# Side-chain edits in a minibinder against a GST C-terminal domain-containing protein

The target was a GST C-terminal domain-containing protein from *Phaeodactylum tricornutum*.

Target sequence: MSKALVLYGSEEELKSAAARKILVAAACAGVSLATSTADSSSSTTLTPRSSGTLVLAFGSSIRIGTVNAALRLIASLAPASGLLGESDTDQAKVDGWLSFLWSSVDLPLQVLVQDPQSQAALKDLFDVLVNIDALMLRQTFLVGHSPTLADIRLAWRTNHGLPPPLPAPPRYQQEIPPPPTERKAFC

Starting minibinder: MSEKERTNEKMLKVLRAFLSAIKKYGDDPPDSEIFLRIYRAGKKNGISESDFRRLQRLIFRLYLYLRFR

All structures and binding outcomes here were predicted by computation, and none was measured.

## 1. M11L+R16Q+R40D

This variant came out behind the starting design in the prediction. In the binder's first helix, Leu11 kept methionine's contact with target Phe126. Gln16 still hydrogen-bonded to the backbone of target Pro116, but exchanged arginine's bond to Gln119 for one to Gln117. Binder position 40 had no steady partner in either form. No single edit could be blamed, and the starting design remained the baseline.

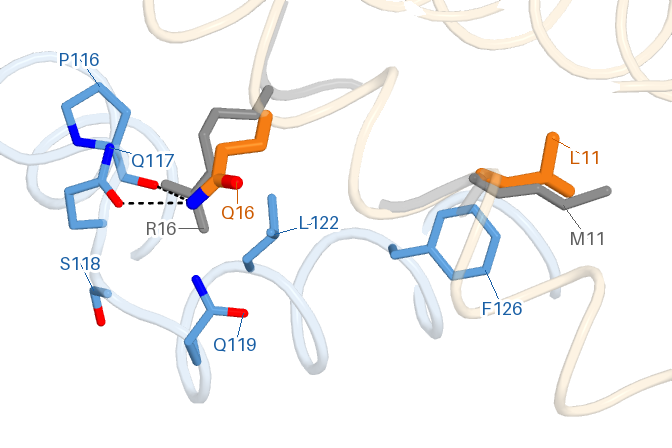
R16Q and M11L near target Pro116, Gln117, Gln119 and Phe126, with old side chains gray, new ones orange and target residues blue. Each close-up shows one of several predicted models, with close polar atoms joined by dashes; the text counts only contacts that most of the models share.

## 2. L12R+K23R+L64Y

The modelled interface improved. In the binder's third helix, Leu64 had only grazed the target, whereas Tyr64 lay against target Pro163 and Leu166 and hydrogen-bonded to the backbone of Pro164. Tyrosine plausibly suited this proline-rich stretch by offering both a flat ring and a hydroxyl.

In the first helix, Arg12 retained leucine's contacts with target Leu122, Lys123 and Phe126, while Arg23 rested on target Pro116 in place of lysine's hydrogen bond to the Val113 backbone. The pose also shifted, so credit could not be apportioned. All three edits entered the new baseline.

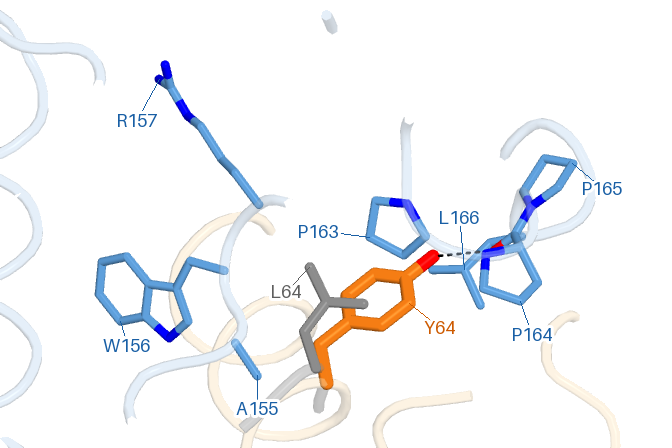
L64Y beside target Trp156, Pro163, Pro164 and Leu166.

## 3. E49D+L66F+R69M

This combination was computed to be strongly unfavorable and was dropped. Shortening binder Glu49 removed its contact with target Tyr172, which binder Tyr39 also lost as the pose moved. Near the binder's C-terminus, Phe66 and Met69 made only glancing contacts, like their predecessors. The added hydrophobic groups apparently found little to cover, although the source of so large a decline was unclear.

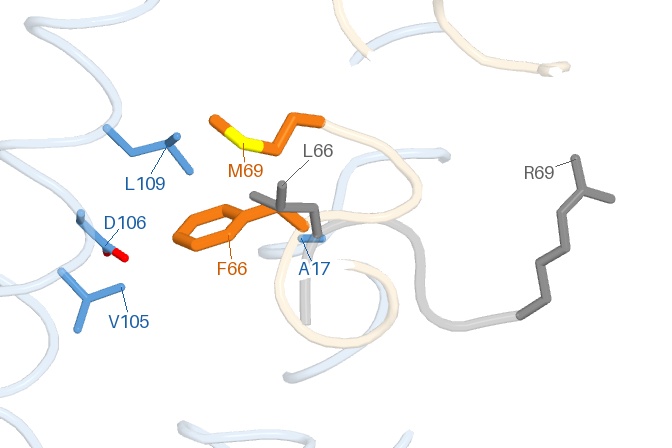
R69M and L66F near target Ala17 and Leu109, with the old binder laid onto the new pose.

## 4. L66N

With L66N, the modelled interface deteriorated, and leucine stayed. Binder Leu66, in the third helix, had brushed target Ala17 and Leu109; asparagine sat more firmly against Leu109. An amide beside a hydrocarbon side chain may give up water without gaining a polar partner. The pose shifted too, separating binder Arg16 from target Gln117.

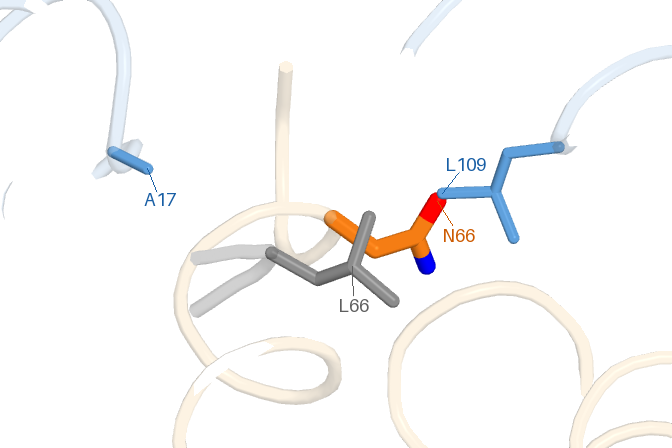
L66N with target Ala17 and Leu109.

## 5. Y39F

The prediction was essentially unchanged, and the edit was not retained. In the binder's second helix, Tyr39 had leaned on target Tyr172, which phenylalanine only skimmed. Binder Glu49 also lost contact with Tyr172, suggesting that neither interaction contributed much.

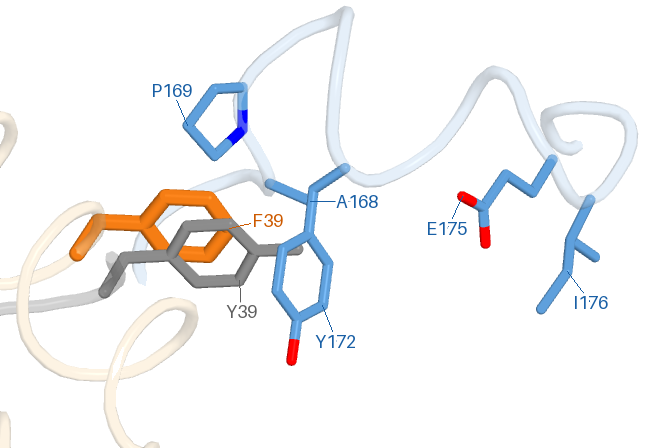
Y39F near target Ala168, Pro169 and Tyr172.

## 6. R12F

Phenylalanine scored below the baseline in the prediction. It met the same target residues as arginine: Leu122, Lys123 and Phe126. However, the binder moved, and the lost contacts included those of its Asn8 with target Phe126 and its Arg16 with target Gln117. A rigid ring may have fitted less easily here than the flexible arginine, which was kept.

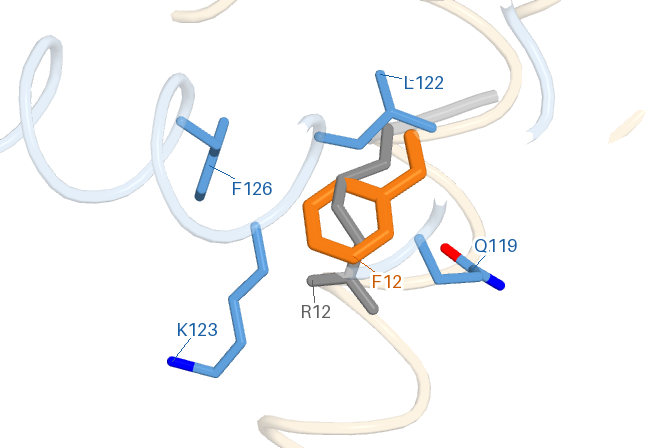
R12F against target Leu122, Lys123 and Phe126.

## 7. R40H

R40H was computed to be about neutral, leaving the baseline as it was. Neither side chain at this second-helix position engaged the target consistently, which probably explained the tolerance.

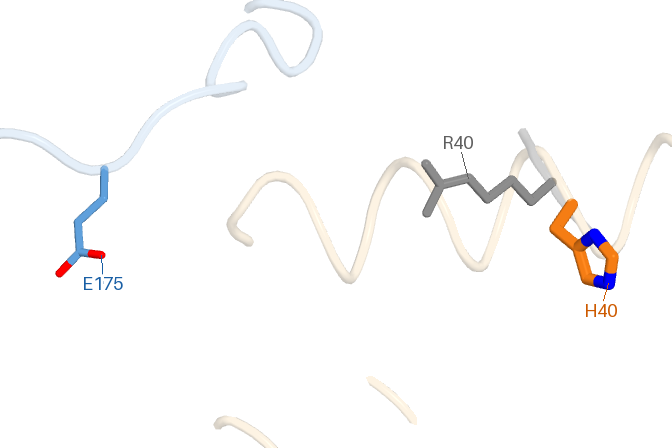
R40H with target Glu175.

## 8. R12E

The charge reversal was computed to be unfavorable and was discarded. Binder Glu12 preserved arginine's packing and added a hydrogen bond to target Gln119, but it placed a negative charge near target Asp127. Repulsion may have outweighed the new bond. Elsewhere, binder Tyr65 lost contact with target Leu109.

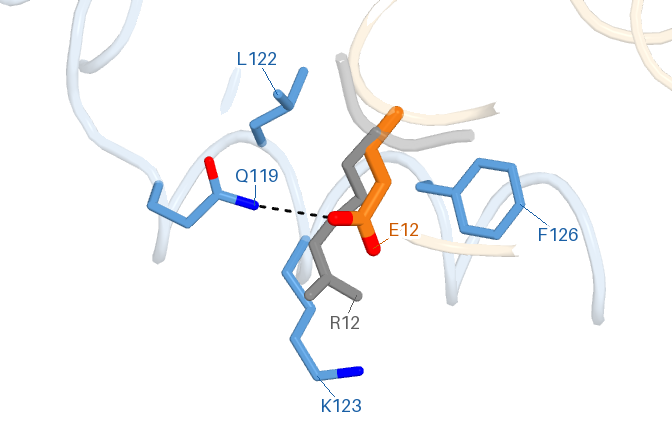
R12E among target Gln119, Leu122, Lys123 and Phe126.

## 9. R12V+F35W+E49K

This variant came out far behind in the prediction and was set aside. Binder Val12 kept arginine's packing partners, and Trp35 extended the second helix's contact from target Pro170 to include Pro169. Binder Lys49 lost glutamate's contact with target Tyr172. The shifted pose even added hydrophobic contacts elsewhere, so the contacts did not readily explain the size of the loss.

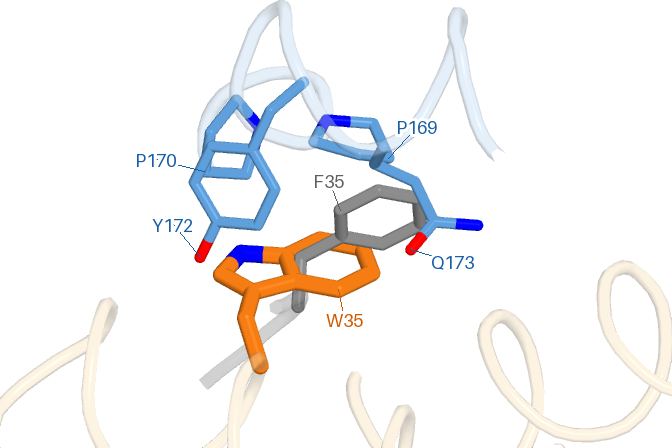
F35W beside target Pro169, Pro170 and Tyr172.

## 10. F52Y

The variant finished roughly level with the baseline in the prediction and was not adopted. Both rings at this third-helix position rested against target Tyr172. The added hydroxyl formed no hydrogen bond to the target and apparently offered little.

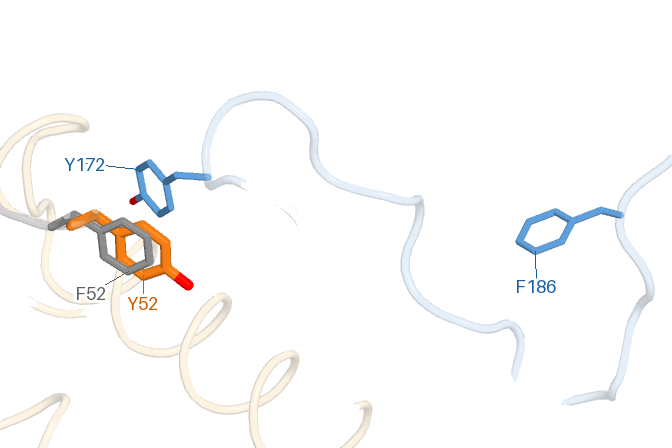
F52Y with target Tyr172 and Phe186.

## 11. E49I+Y65F+F68L

The modelled interface deteriorated under these edits, and none was kept. Binder Phe65 remained among target Val105, Asp106, Leu109 and Leu154, but lacked the hydroxyl that had bonded to Asp106 and Arg153. Binder Phe68 had contacted target Arg20, Val24, Ala155 and Thr158, whereas leucine scarcely reached Arg20. Binder Ile49 had no steady partner. The losses at positions 65 and 68 were both plausible causes, though neither was tested alone.

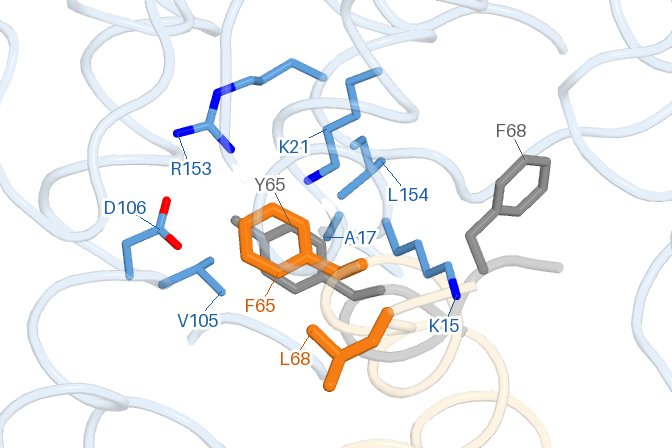
Y65F and F68L near target Lys21, Val105, Asp106, Arg153 and Leu154.

## 12. E49A

Truncation to alanine made no appreciable difference to the prediction, so the baseline stood. The contact between binder position 49 and target Tyr172 disappeared without evident cost. Its loss alone was therefore unlikely to explain the declines in variants 3, 9 and 11.

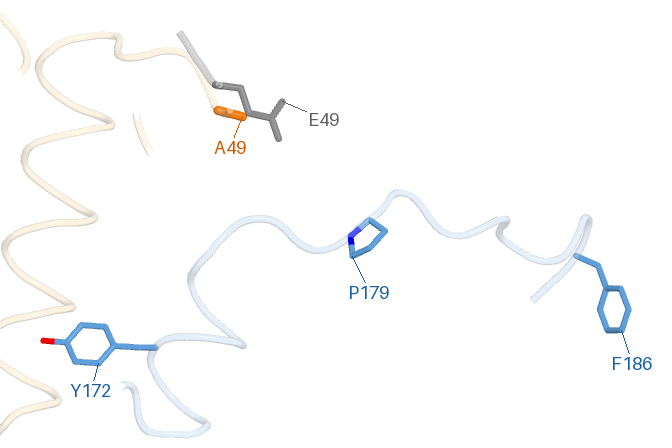
E49A with target Tyr172, Pro179 and Phe186.

## 13. M11V+R16Y+R69E

These edits scored far below the baseline in the prediction and were rejected. The binder could not be placed reliably, leaving its new contacts unknown. In the baseline, binder Met11 had touched target Phe126, Arg16 had bonded to the target's Pro116 backbone, and Arg69 had been peripheral. Disruption along the first helix was one possible explanation.

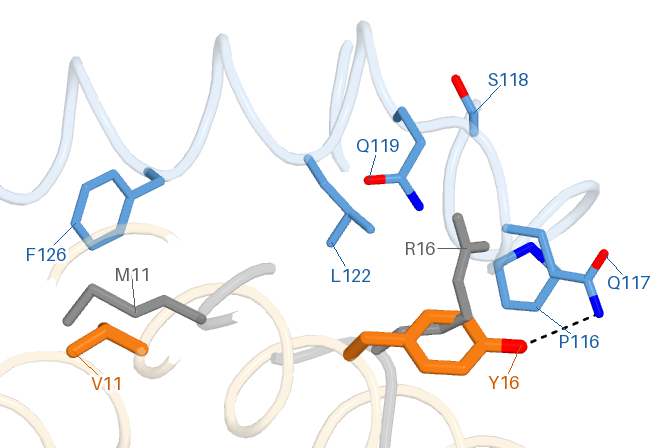
R16Y and M11V with target Pro116, Gln117, Leu122 and Phe126.

## 14. R12Y+F35Y+R53I

The set was computed to be unfavorable and was not carried forward. Binder Tyr12 contacted target Gln119 instead of Leu122, Tyr35 moved from target Pro170 to Pro169, and position 53 still had no steady partner. In the shifted pose, binder Asn8 and Leu15 both lost target Phe126. The resemblance to R12F suggested that a ring at position 12 unsettled the first helix, although the other edits may have contributed.

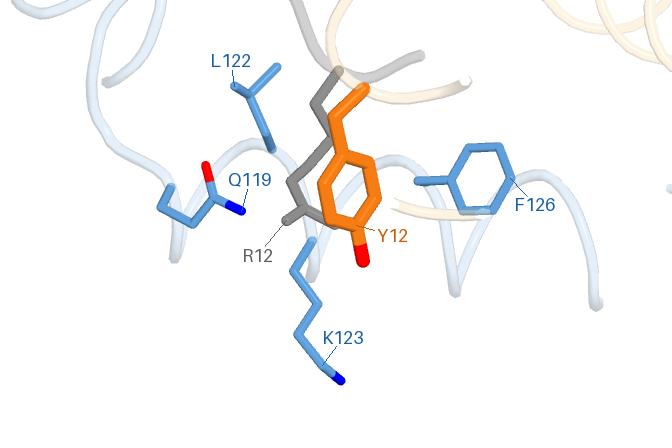
R12Y among target Gln119, Leu122, Lys123 and Phe126.

## 15. R61T

Threonine came out ahead in the prediction, and R61T joined the baseline. In the binder's third helix, Arg61 had engaged target Trp156 through packing and a backbone hydrogen bond. Thr61 made only light contact with target Leu129, Met136 and Leu154.

The gains lay elsewhere. As the pose shifted, binder Leu15 reached target Leu129, binder Leu58 reached target Phe126, and binder Arg57 settled against target Asp133, while some contacts with target Tyr172 and Leu166 were lost. The smaller side chain may have let the first and third helices sit more closely on the target helix bearing Phe126.

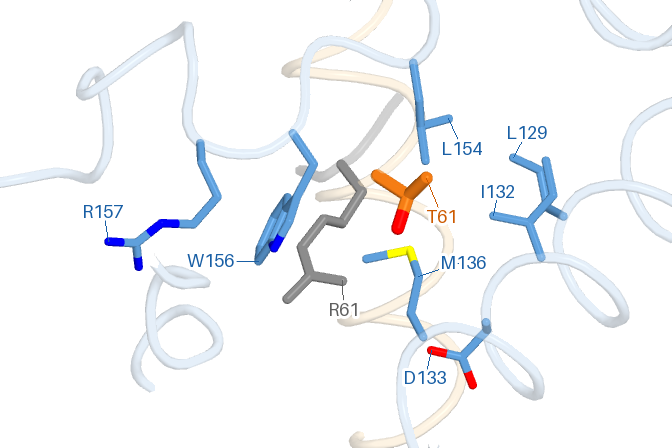
R61T near target Leu129, Asp133, Met136, Leu154 and Trp156.

## 16. R57F

The modelled interface deteriorated sharply against the new baseline, so arginine was retained. Binder Arg57 had formed a salt bridge with target Asp133, whereas phenylalanine hardly touched that residue and could not complement its charge. Binder Leu15 also lost target Leu129. The ion pair probably helped to hold the binder in register.

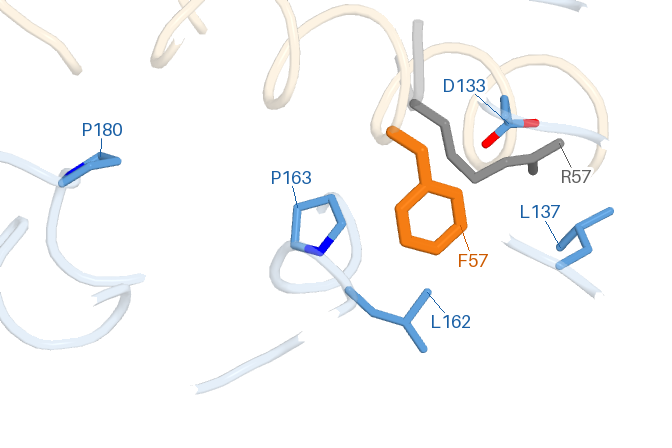
R57F near target Asp133, Leu137 and Pro180.

## 17. L15Y+S32N+R67M

In the prediction, this variant fell far behind, and it was discarded. No dependable binding arrangement emerged. Binder Leu15 had occupied a hydrophobic patch formed by target Leu122, Leu125, Phe126 and Leu129, where a larger, more polar tyrosine might fit poorly. Binder Ser32 had been marginal, and Arg67 had lain against target Arg20; the effects of replacing them could not be separated from that of L15Y.

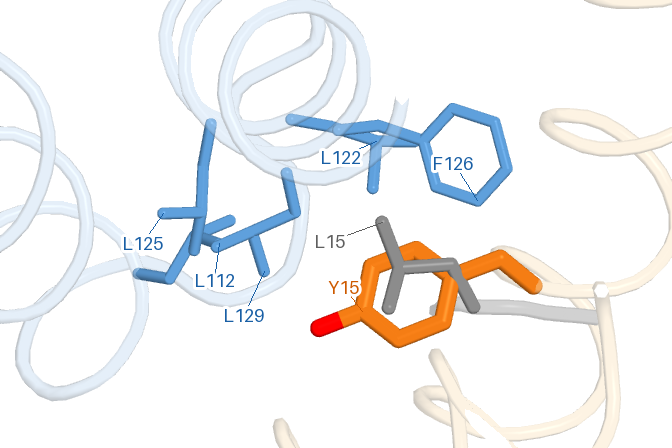
L15Y with target Leu122, Leu125, Phe126 and Leu129.

## 18. N8Y+D31E+Y39V

The computed outcome was about even, and the baseline was kept. Binder Tyr8 contacted target Phe126 as asparagine had, and Glu31 just reached target Pro179 from a previously unengaged position. Binder Val39 met target Tyr172 instead of Glu175 and Pro177. These positions appeared tolerant, although opposing effects could have cancelled.

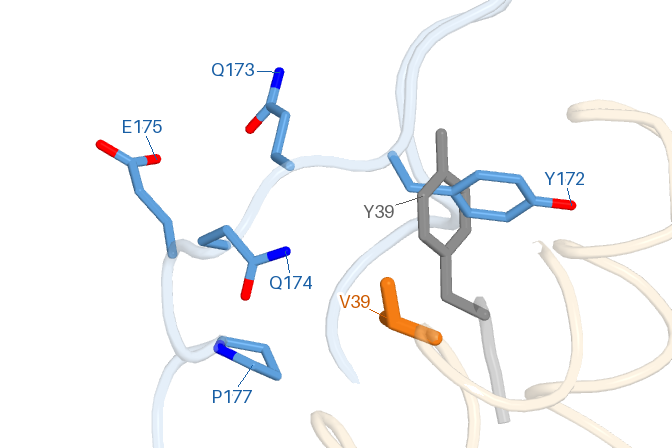
Y39V near target Tyr172, Glu175 and Pro177.

## The resulting design and the target's preferences

The best design carried L12R+K23R+R61T+L64Y. It came out far ahead of the start in the prediction, and its interface was modelled with confidence.

Final sequence: MSEKERTNEKMRKVLRAFLSAIRKYGDDPPDSEIFLRIYRAGKKNGISESDFRRLQRLIFTLYYYLRFR

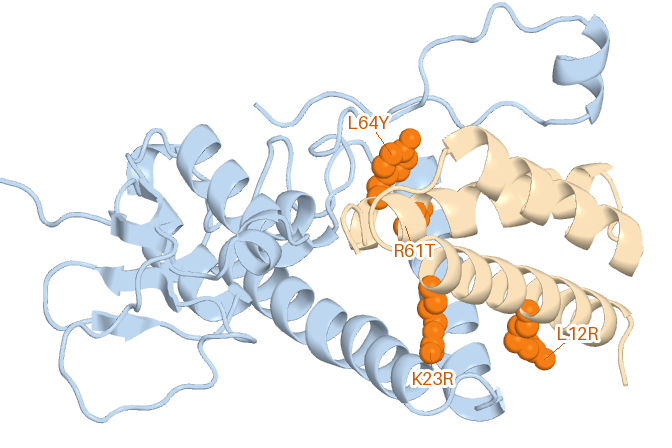
The final complex, with the target pale blue, the binder pale orange and side chains that differ from the start as orange spheres.

The predictions favored a binder whose first and third helices covered the target's hydrophobic surface around Leu122, Phe126 and Leu129, using nonpolar side chains at binder positions 11, 15, 58 and 62. Polar contacts flanked this patch. The best supported was the salt bridge from binder Arg57 to target Asp133. Binder Arg16 bonded to the target's Pro116 backbone and binder Tyr65 to target Asp106 and Arg153, although both were edited only in combinations.

The predictions also favored the smaller threonine over arginine at binder position 61, a flexible, positive arginine at 12, and leucine over asparagine at 66. Arg23 and Tyr64 were supported only as part of a group, while positions 39, 40, 49 and 52 accepted single edits without benefit. The changes to avoid, on this computed evidence, were an acid or an aromatic ring at 12, loss of the salt bridge at 57 and, less certainly, tyrosine at 15 or 16 and removal of the Tyr65 hydroxyl or the Phe68 ring.